# An antibody Fv against a bacterial peptidoglycan binding-like domain

A serine near the end of a helix is the landmark of this site: in the starting complex, the antibody reached both its side chain region and its backbone. The target is a peptidoglycan binding-like domain-containing protein from Bacteria, and the binder is an Fv with a heavy chain (HC) and a light chain (LC). All complexes described here were modeled, and all binding outcomes are predictions drawn from those models.

Target sequence: MSAYEHNSDKFGYLNLEDFEHVQKALSELGFDPGKIDGKDGPNTQKAVREFQASASIKIDGIVGPQTRQSLVEELDRRSQDEAAS

Starting Fv: VH: EVQLVESGGVVVQPGGSLRLSCAASGFTIGKHNMSWVRQAPGKGLEWVSLITVVLGKTYYADSVKGRFTISRDNSKNSLYLQMSSLRAEDTALYYCASTKYYQKDGELVEEEVWGKGTTVTVSS VL: DIQMTQSPSSLSASVGDRVTITCQASQVIEKRLNWYQQKPGKAPKLLIYDASILATGVPSRFSGSGSGTDFTFTISSLQPEDIATYYCQQMFDIPRTFGPGTKVDIK

Computed backbone of the complex, before any changes:
Amino acid sequence: MSAYEHNSDKFGYLNLEDFEHVQKALSELGFDPGKIDGKDGPNTQKAVREFQASASIKIDGIVGPQTRQSLVEELDRRSQDEAAS
Amino acid sequence: EVQLVESGGVVVQPGGSLRLSCAASGFTIGKHNMSWVRQAPGKGLEWVSLITVVLGKTYYADSVKGRFTISRDNSKNSLYLQMSSLRAEDTALYYCASTKYYQKDGELVEEEVWGKGTTVTVSS
Amino acid sequence: DIQMTQSPSSLSASVGDRVTITCQASQVIEKRLNWYQQKPGKAPKLLIYDASILATGVPSRFSGSGSGTDFTFTISSLQPEDIATYYCQQMFDIPRTFGPGTKVDIK
Repeated sequence: MSAYEHNSDKFGYLNLEDFEHVQKALSELGFDPGKIDGKDGPNTQKAVREFQASASIKIDGIVGPQTRQSLVEELDRRSQDEAAS
Repeated sequence: EVQLVESGGVVVQPGGSLRLSCAASGFTIGKHNMSWVRQAPGKGLEWVSLITVVLGKTYYADSVKGRFTISRDNSKNSLYLQMSSLRAEDTALYYCASTKYYQKDGELVEEEVWGKGTTVTVSS
Repeated sequence: DIQMTQSPSSLSASVGDRVTITCQASQVIEKRLNWYQQKPGKAPKLLIYDASILATGVPSRFSGSGSGTDFTFTISSLQPEDIATYYCQQMFDIPRTFGPGTKVDIK
């Protein structure tokens, strides 16, 4: 898989190089990005900051490599945690 | 009502082990970053450990790294600190704290909840 | 580790006075600084986060400012219930280091 791809029964296929898929990932993880339209608007930037704060990574509202990787890792973790419990 | 209650603090001998618990009520612990902070008698606050809500990553102060383990059990809505190889300098009141991030009126808000602490005394 | 210092270590002031406490980080921490109040025998209480943002329910006489390495906490009009020790904490890096505290008393 590429570094920013996720595939699971719970969340489906997501490639976080696609910004619309970033918004979908945020929404699935409980971080409301507003409209899922592939545009980096104010609501998406706020959702990104909330995610970054909750992951204890730099809170800058910017979807860079670290944020994309963290989103994929969290999707992976949540798709596996249900099975492990 | 939102509350954190620590327990498990006792007198223990140097080199001993002890597990602290922190039970949350009024909110879901799995949606918060959780920390342990300690305060030695008559001293200031010292950050000890953090477990993140996203990724579940754990972090430790150098003074406790390798000896303390933070963990979370979402089914019991509880945070733990497993302590081993205890030293006299670990004697302190241990606080459990939570940090919640959410949106209000377009702004990212930070809220914290602290327990009342549980006392660990490491003494011969 | 980022070291935090506070000045003064203690102060005594009259009711109604303006009180100023400073906090300095050994490295740039942007605005990632919190201020806490700890009254005797109580848990710390978050007053200010991100250097200047008042936490929910905190009286407006408390304020904070600064960015980078130098930060200021102000009580605009000291009240009897403000007797406490005040701590800064940097939230920029691990470990989340606290300052040594400033004890505030009433004359």

Numbering is sequential along each chain. Antibody residues carry HC or LC, and residues without a prefix belong to the target.

The serine is S54. In CDR-H2, HC V53 and HC V54 formed hydrogen bonds with its backbone, while HC V54 also nestled against F31, F51, A55 and E74. HC L55 lay along S70, E73 and E74. CDR-H3 covered the helix running from K46 through A53, and the light chain reached the following loop, pairing LC E30 with K58 and LC R96 with S56. Each step was compared with the baseline, the best design up to that point.

## 1. HC N33L

HC N33L, in CDR-H1, ranked far worse than the starting design. The asparagine had hydrogen-bonded to the backbone of A53 and rested against S54. With leucine, the model could not place the antibody reliably. Leucine's side chain cannot form hydrogen bonds, so this interface may have depended on the polar anchor. The substitution was dropped.

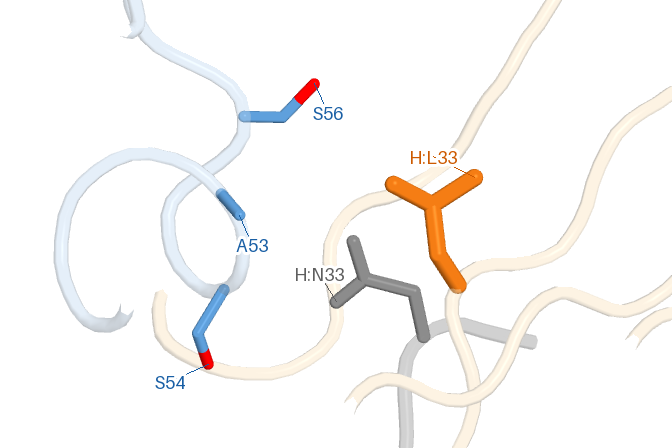
HC N33L beside A53, S54 and S56, with the old side chain in gray, the new one in orange and target residues in blue. Throughout, dashed lines are the polar contacts of just the one model drawn; the text goes by what most predictions agree on, which may be fewer bonds.

## 2. HC G56L + HC Y102H

The pair HC G56L + HC Y102H outperformed the baseline in silico. In CDR-H2, the glycine had only grazed R77, whereas leucine packed against it. Arginine has a hydrocarbon stretch below its charged tip, a reasonable partner for leucine. In CDR-H3, HC H102 brushed E50 as lightly as the tyrosine had, and elsewhere the backbone of HC V53 lost its hydrogen bond to R77. The new packing was a plausible source of the gain, but this step could not separate the two substitutions. Both were carried forward.

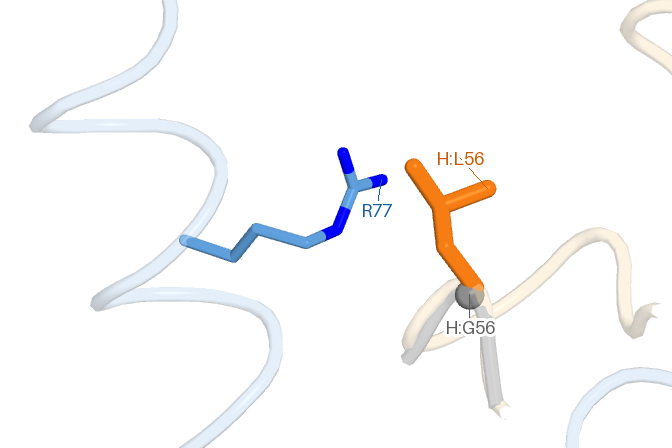
HC G56L next to target R77.

## 3. HC N33L

On the new baseline, HC N33L was superior by the score. The hydrogen bond to the A53 backbone disappeared, and leucine made only glancing contact with A53, S54 and S56. Meanwhile, HC V53 regained its backbone pairing with S54, and HC K57 formed a salt bridge with E73.

The same substitution had thus gone opposite ways in two backgrounds. Perhaps the step 2 pair made the asparagine dispensable, letting CDR-H2 settle more favorably. HC L33 joined the baseline.

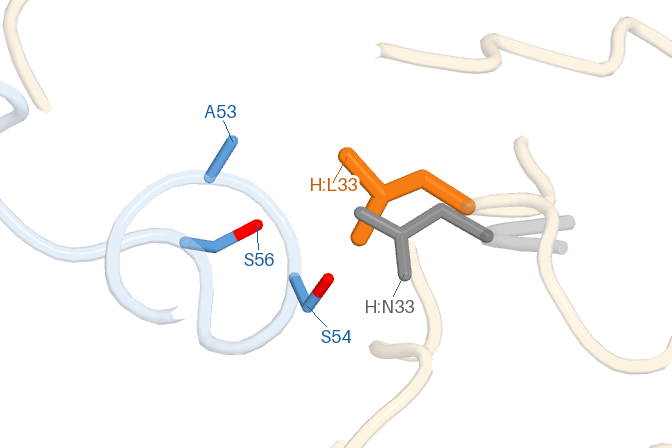
HC N33L with target A53, S54 and S56.

## 4. HC L56G

The reversion HC L56G underperformed by a wide margin in silico. It removed the side chain lying against R77, and no dependable binding arrangement emerged. Since HC H102 was still present, this isolated the CDR-H2 leucine as important in this background. Both designs combining HC L33 with HC G56 had now fared poorly, suggesting that the R77 contact helped compensate for the missing asparagine. The leucine stayed.

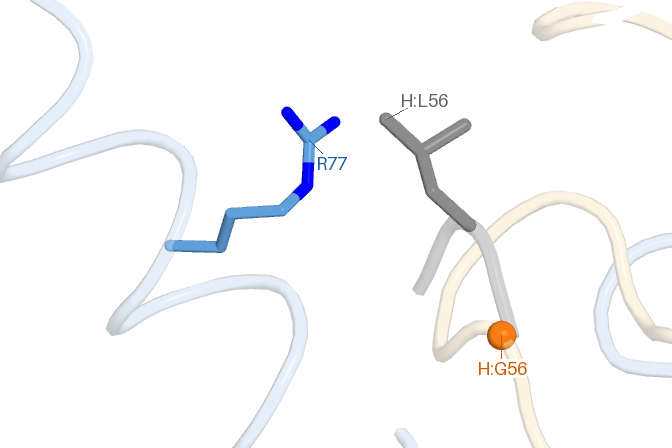
HC L56G alongside target R77.

## 5. HC L33D + HC Y101M

Together, HC L33D + HC Y101M were expected to hurt binding severely. HC L33 had sat loosely by A53, S54 and S56, and HC Y101, in CDR-H3, had leaned on A53. The variant's placement was too uncertain to assign new contacts. A partly buried carboxylate could be costly, as could swapping a flat ring for a flexible chain, but neither could be blamed alone. Neither was kept.

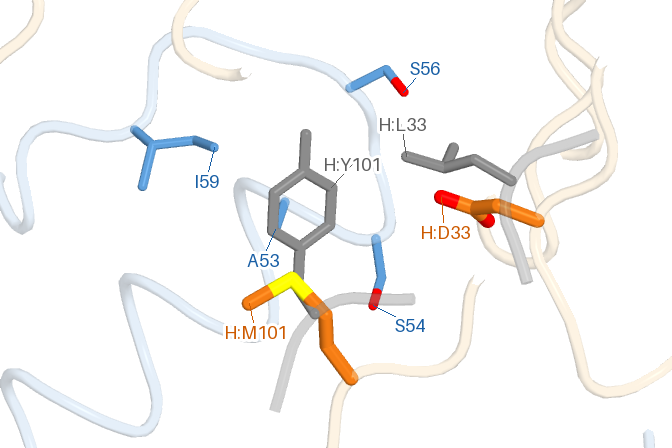
HC L33D + HC Y101M near target A53, S54, S56 and I59.

## 6. HC L108F

HC L108F ranked about level with the baseline. This CDR-H3 leucine, initially against R49 and E50, by now rested on I59. Phenylalanine kept that contact and reached R49 too. The position apparently had room for either hydrophobic side chain, yet the extra contact brought no predicted benefit, and leucine was retained.

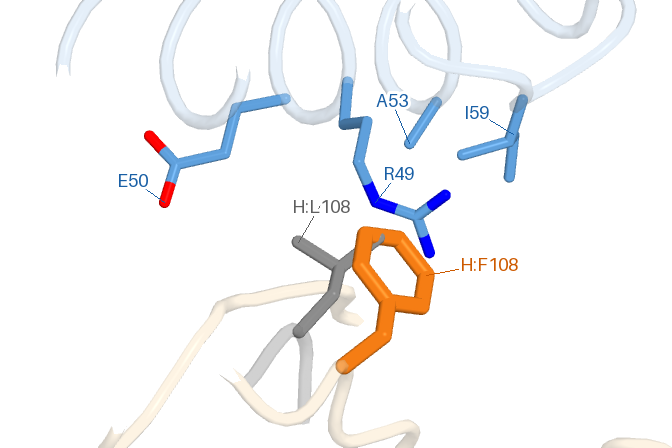
HC L108F among target R49, E50, A53 and I59.

## 7. HC L33F

HC L33F proved greatly inferior by the score. Where leucine had just skimmed A53, S54 and S56, phenylalanine left the model without a trustworthy complex. Light contact need not mean spare room: a rigid ring may have been too bulky this close to the helix end. The baseline was unchanged.

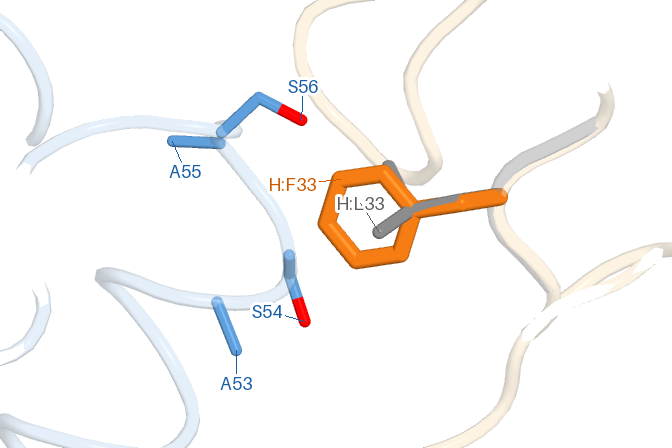
HC L33F laid onto the earlier design's pose, with target A53, S54, A55 and S56.

## 8. HC G106W

The CDR-H3 substitution HC G106W ranked far below the baseline. Glycine had made only a faint contact with K46, and the tryptophan variant could not be positioned with confidence. The large indole may have crowded the helix, or the loop may have needed a backbone conformation that glycine adopts easily. Glycine remained.

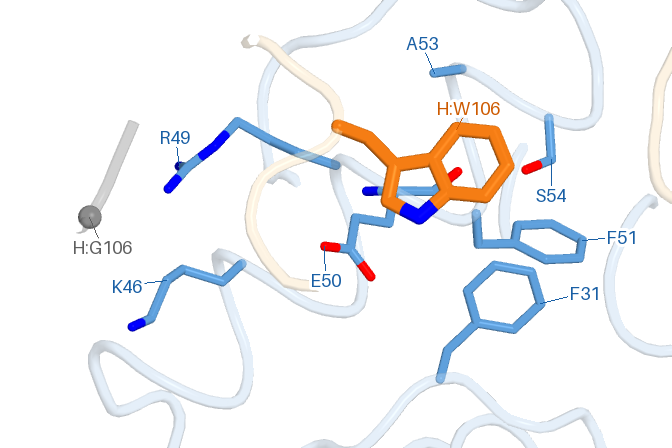
HC G106W laid onto the earlier design's pose, with target F31, K46, R49, E50, F51, A53 and S54.

## 9. HC L33M + HC Y101S

In silico, HC L33M + HC Y101S underperformed heavily. Methionine retained only the slight contact with S56, and serine scarcely reached A53, which the tyrosine ring had covered. New packing of HC T52 against S56 did not make up the difference. Reduced coverage of A53 was a reasonable explanation, although, as in step 5, the two positions changed together. The pair was discarded.

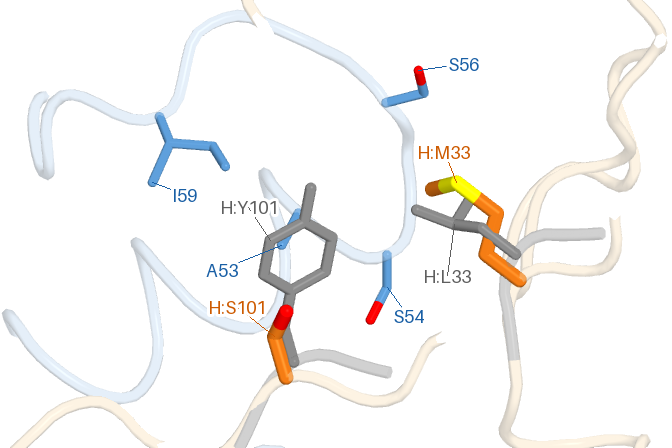
HC L33M + HC Y101S with target A53, S54, S56 and I59.

## 10. HC L56Q

HC L56Q was expected to hurt, though less than glycine had. Glutamine still lay against R77, so the contacts alone did not explain the decline. The order of leucine, then glutamine, then glycine suggested that having a side chain here mattered and that a nonpolar one suited the arginine best. Leucine was kept.

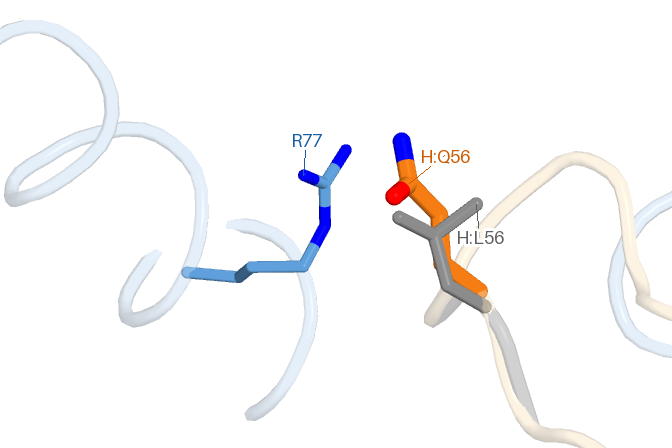
HC L56Q beside target R77.

## 11. HC Q103V

With HC Q103V, in CDR-H3, the design ranked far better. Glutamine had hydrogen-bonded to the K46 backbone, packed against K46 and E50, and bonded to E50 through its own backbone. Valine packed against K46 and R49, while its backbone bonded to both K46 and E50. The backbone of HC G106 also gained a hydrogen bond to R49.

A compact, beta-branched residue may have steadied the loop and presented its main chain to the helix, while covering the hydrocarbon portions of lysine and arginine. This became the baseline.

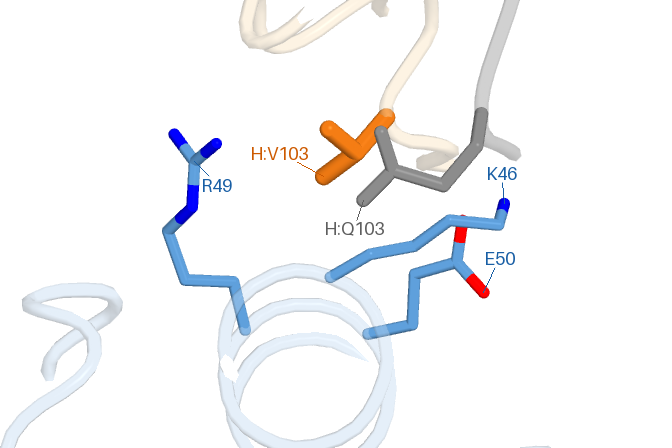
HC Q103V against target K46, R49 and E50.

## 12. HC K57E

The charge reversal HC K57E was far inferior by the score. The CDR-H2 lysine had formed a salt bridge with E73, and glutamate put a negative charge beside that same carboxylate. Exchanging attraction for repulsion was the likely cause, and lysine stayed.

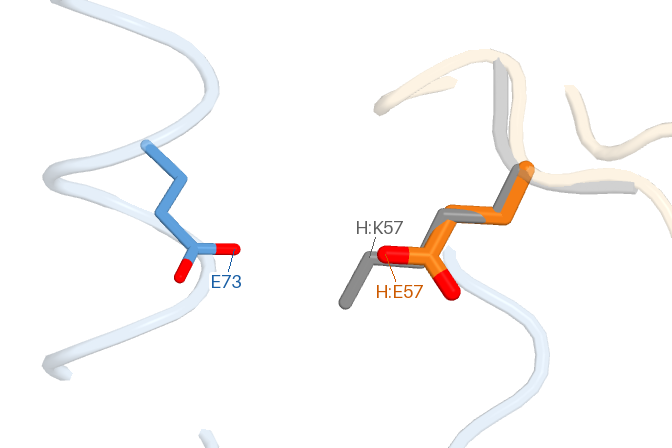
HC K57E next to target E73.

## 13. HC E107I

HC E107I was expected neither to help nor to hurt appreciably. The CDR-H3 glutamate had been in marginal contact with R49, and isoleucine made no persistent contact with the target. Despite their opposite charges, the glutamate and arginine seemed to contribute little as a pair. The substitution was not adopted.

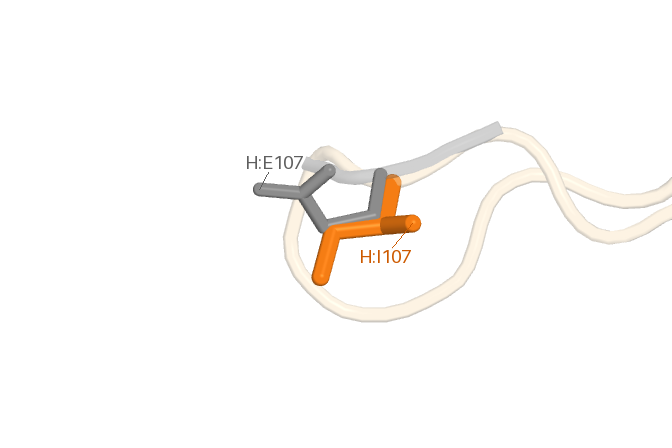
HC E107I, with no target residue close enough to be drawn.

## 14. LC E30Y

LC E30Y, in CDR-L1, ranked much worse. Glutamate had formed a salt bridge with K58, while tyrosine found no lasting partner. The backbone hydrogen bond from HC V103 to K46 also vanished, hinting that the light-chain charge pair helped orient the whole Fv. Glutamate was retained.

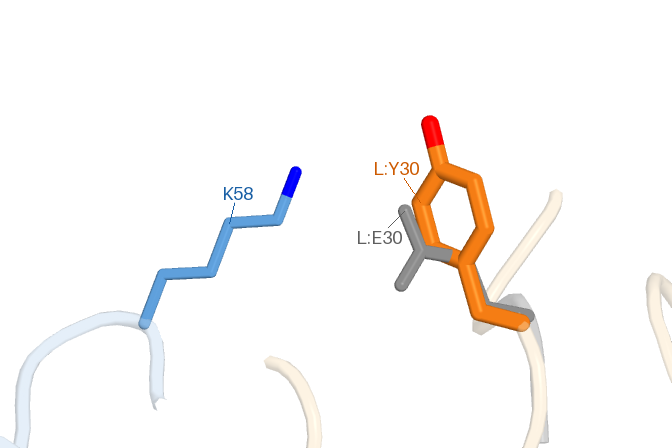
LC E30Y near target K58.

## 15. HC V54L

HC V54L was predicted to hurt binding greatly. This CDR-H2 valine had fitted among F31, F51, S54, A55 and E74 while pairing its backbone with S54. Leucine yielded no convincing bound arrangement. Though similarly hydrophobic, it is longer and branches farther out, so it may have overfilled the pocket and disturbed the backbone pairing. Valine stayed.

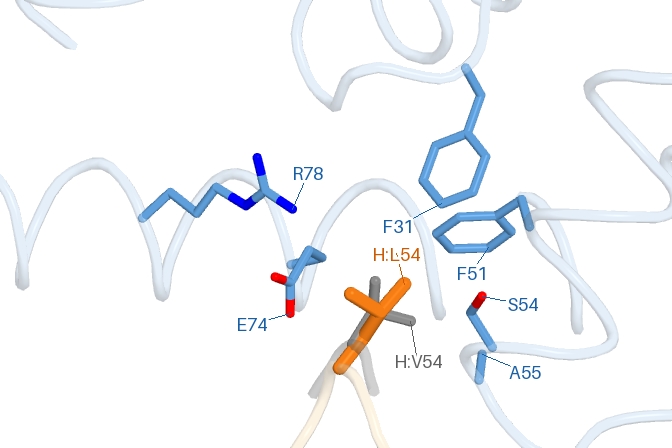
HC V54L among target F31, F51, S54, A55, E74 and R78.

## The resulting design

The best design was the step 11 baseline, carrying HC N33L + HC G56L + HC Y102H + HC Q103V. It ranked far better than the start, and its interface was predicted with confidence.

Final Fv: VH: EVQLVESGGVVVQPGGSLRLSCAASGFTIGKHLMSWVRQAPGKGLEWVSLITVVLLKTYYADSVKGRFTISRDNSKNSLYLQMSSLRAEDTALYYCASTKYHVKDGELVEEEVWGKGTTVTVSS VL: DIQMTQSPSSLSASVGDRVTITCQASQVIEKRLNWYQQKPGKAPKLLIYDASILATGVPSRFSGSGSGTDFTFTISSLQPEDIATYYCQQMFDIPRTFGPGTKVDIK

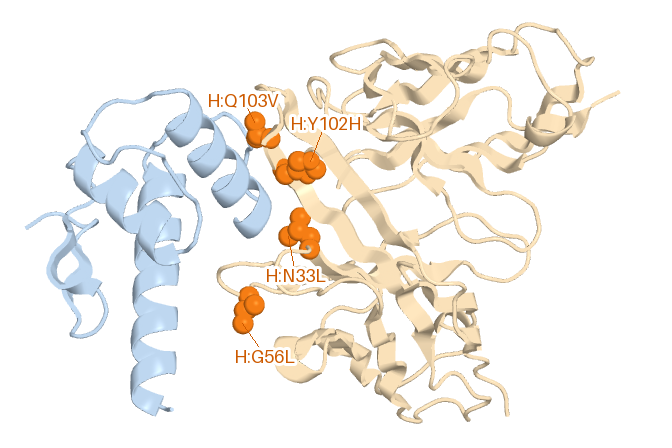
The whole final complex, with the target in pale blue, the binder in pale orange and side chains that differ from the start as orange spheres.

## What the target wants

The predictions favored a closely fitted CDR-H2: valine at HC 54 in the pocket by F31 and F51, backbone pairing with S54, and leucine at HC 56 against R77. On the K46 helix, they favored valine at HC 103, with main-chain hydrogen bonds from it and HC G106. Two charge pairs were preferred intact, HC K57 with E73 and LC E30 with K58.

Leucine at HC 33 was favored only once the step 2 pair was present. Tyrosine at HC 101 looked worth keeping over A53 and I59, although it was never varied alone. HC 107 and HC 108 tolerated the substitutions tried without gaining from them.

The models argued against extra bulk at HC 33, HC 54 and HC 106, glycine or glutamine at HC 56, a negative charge facing E73, and loss of the acidic partner for K58.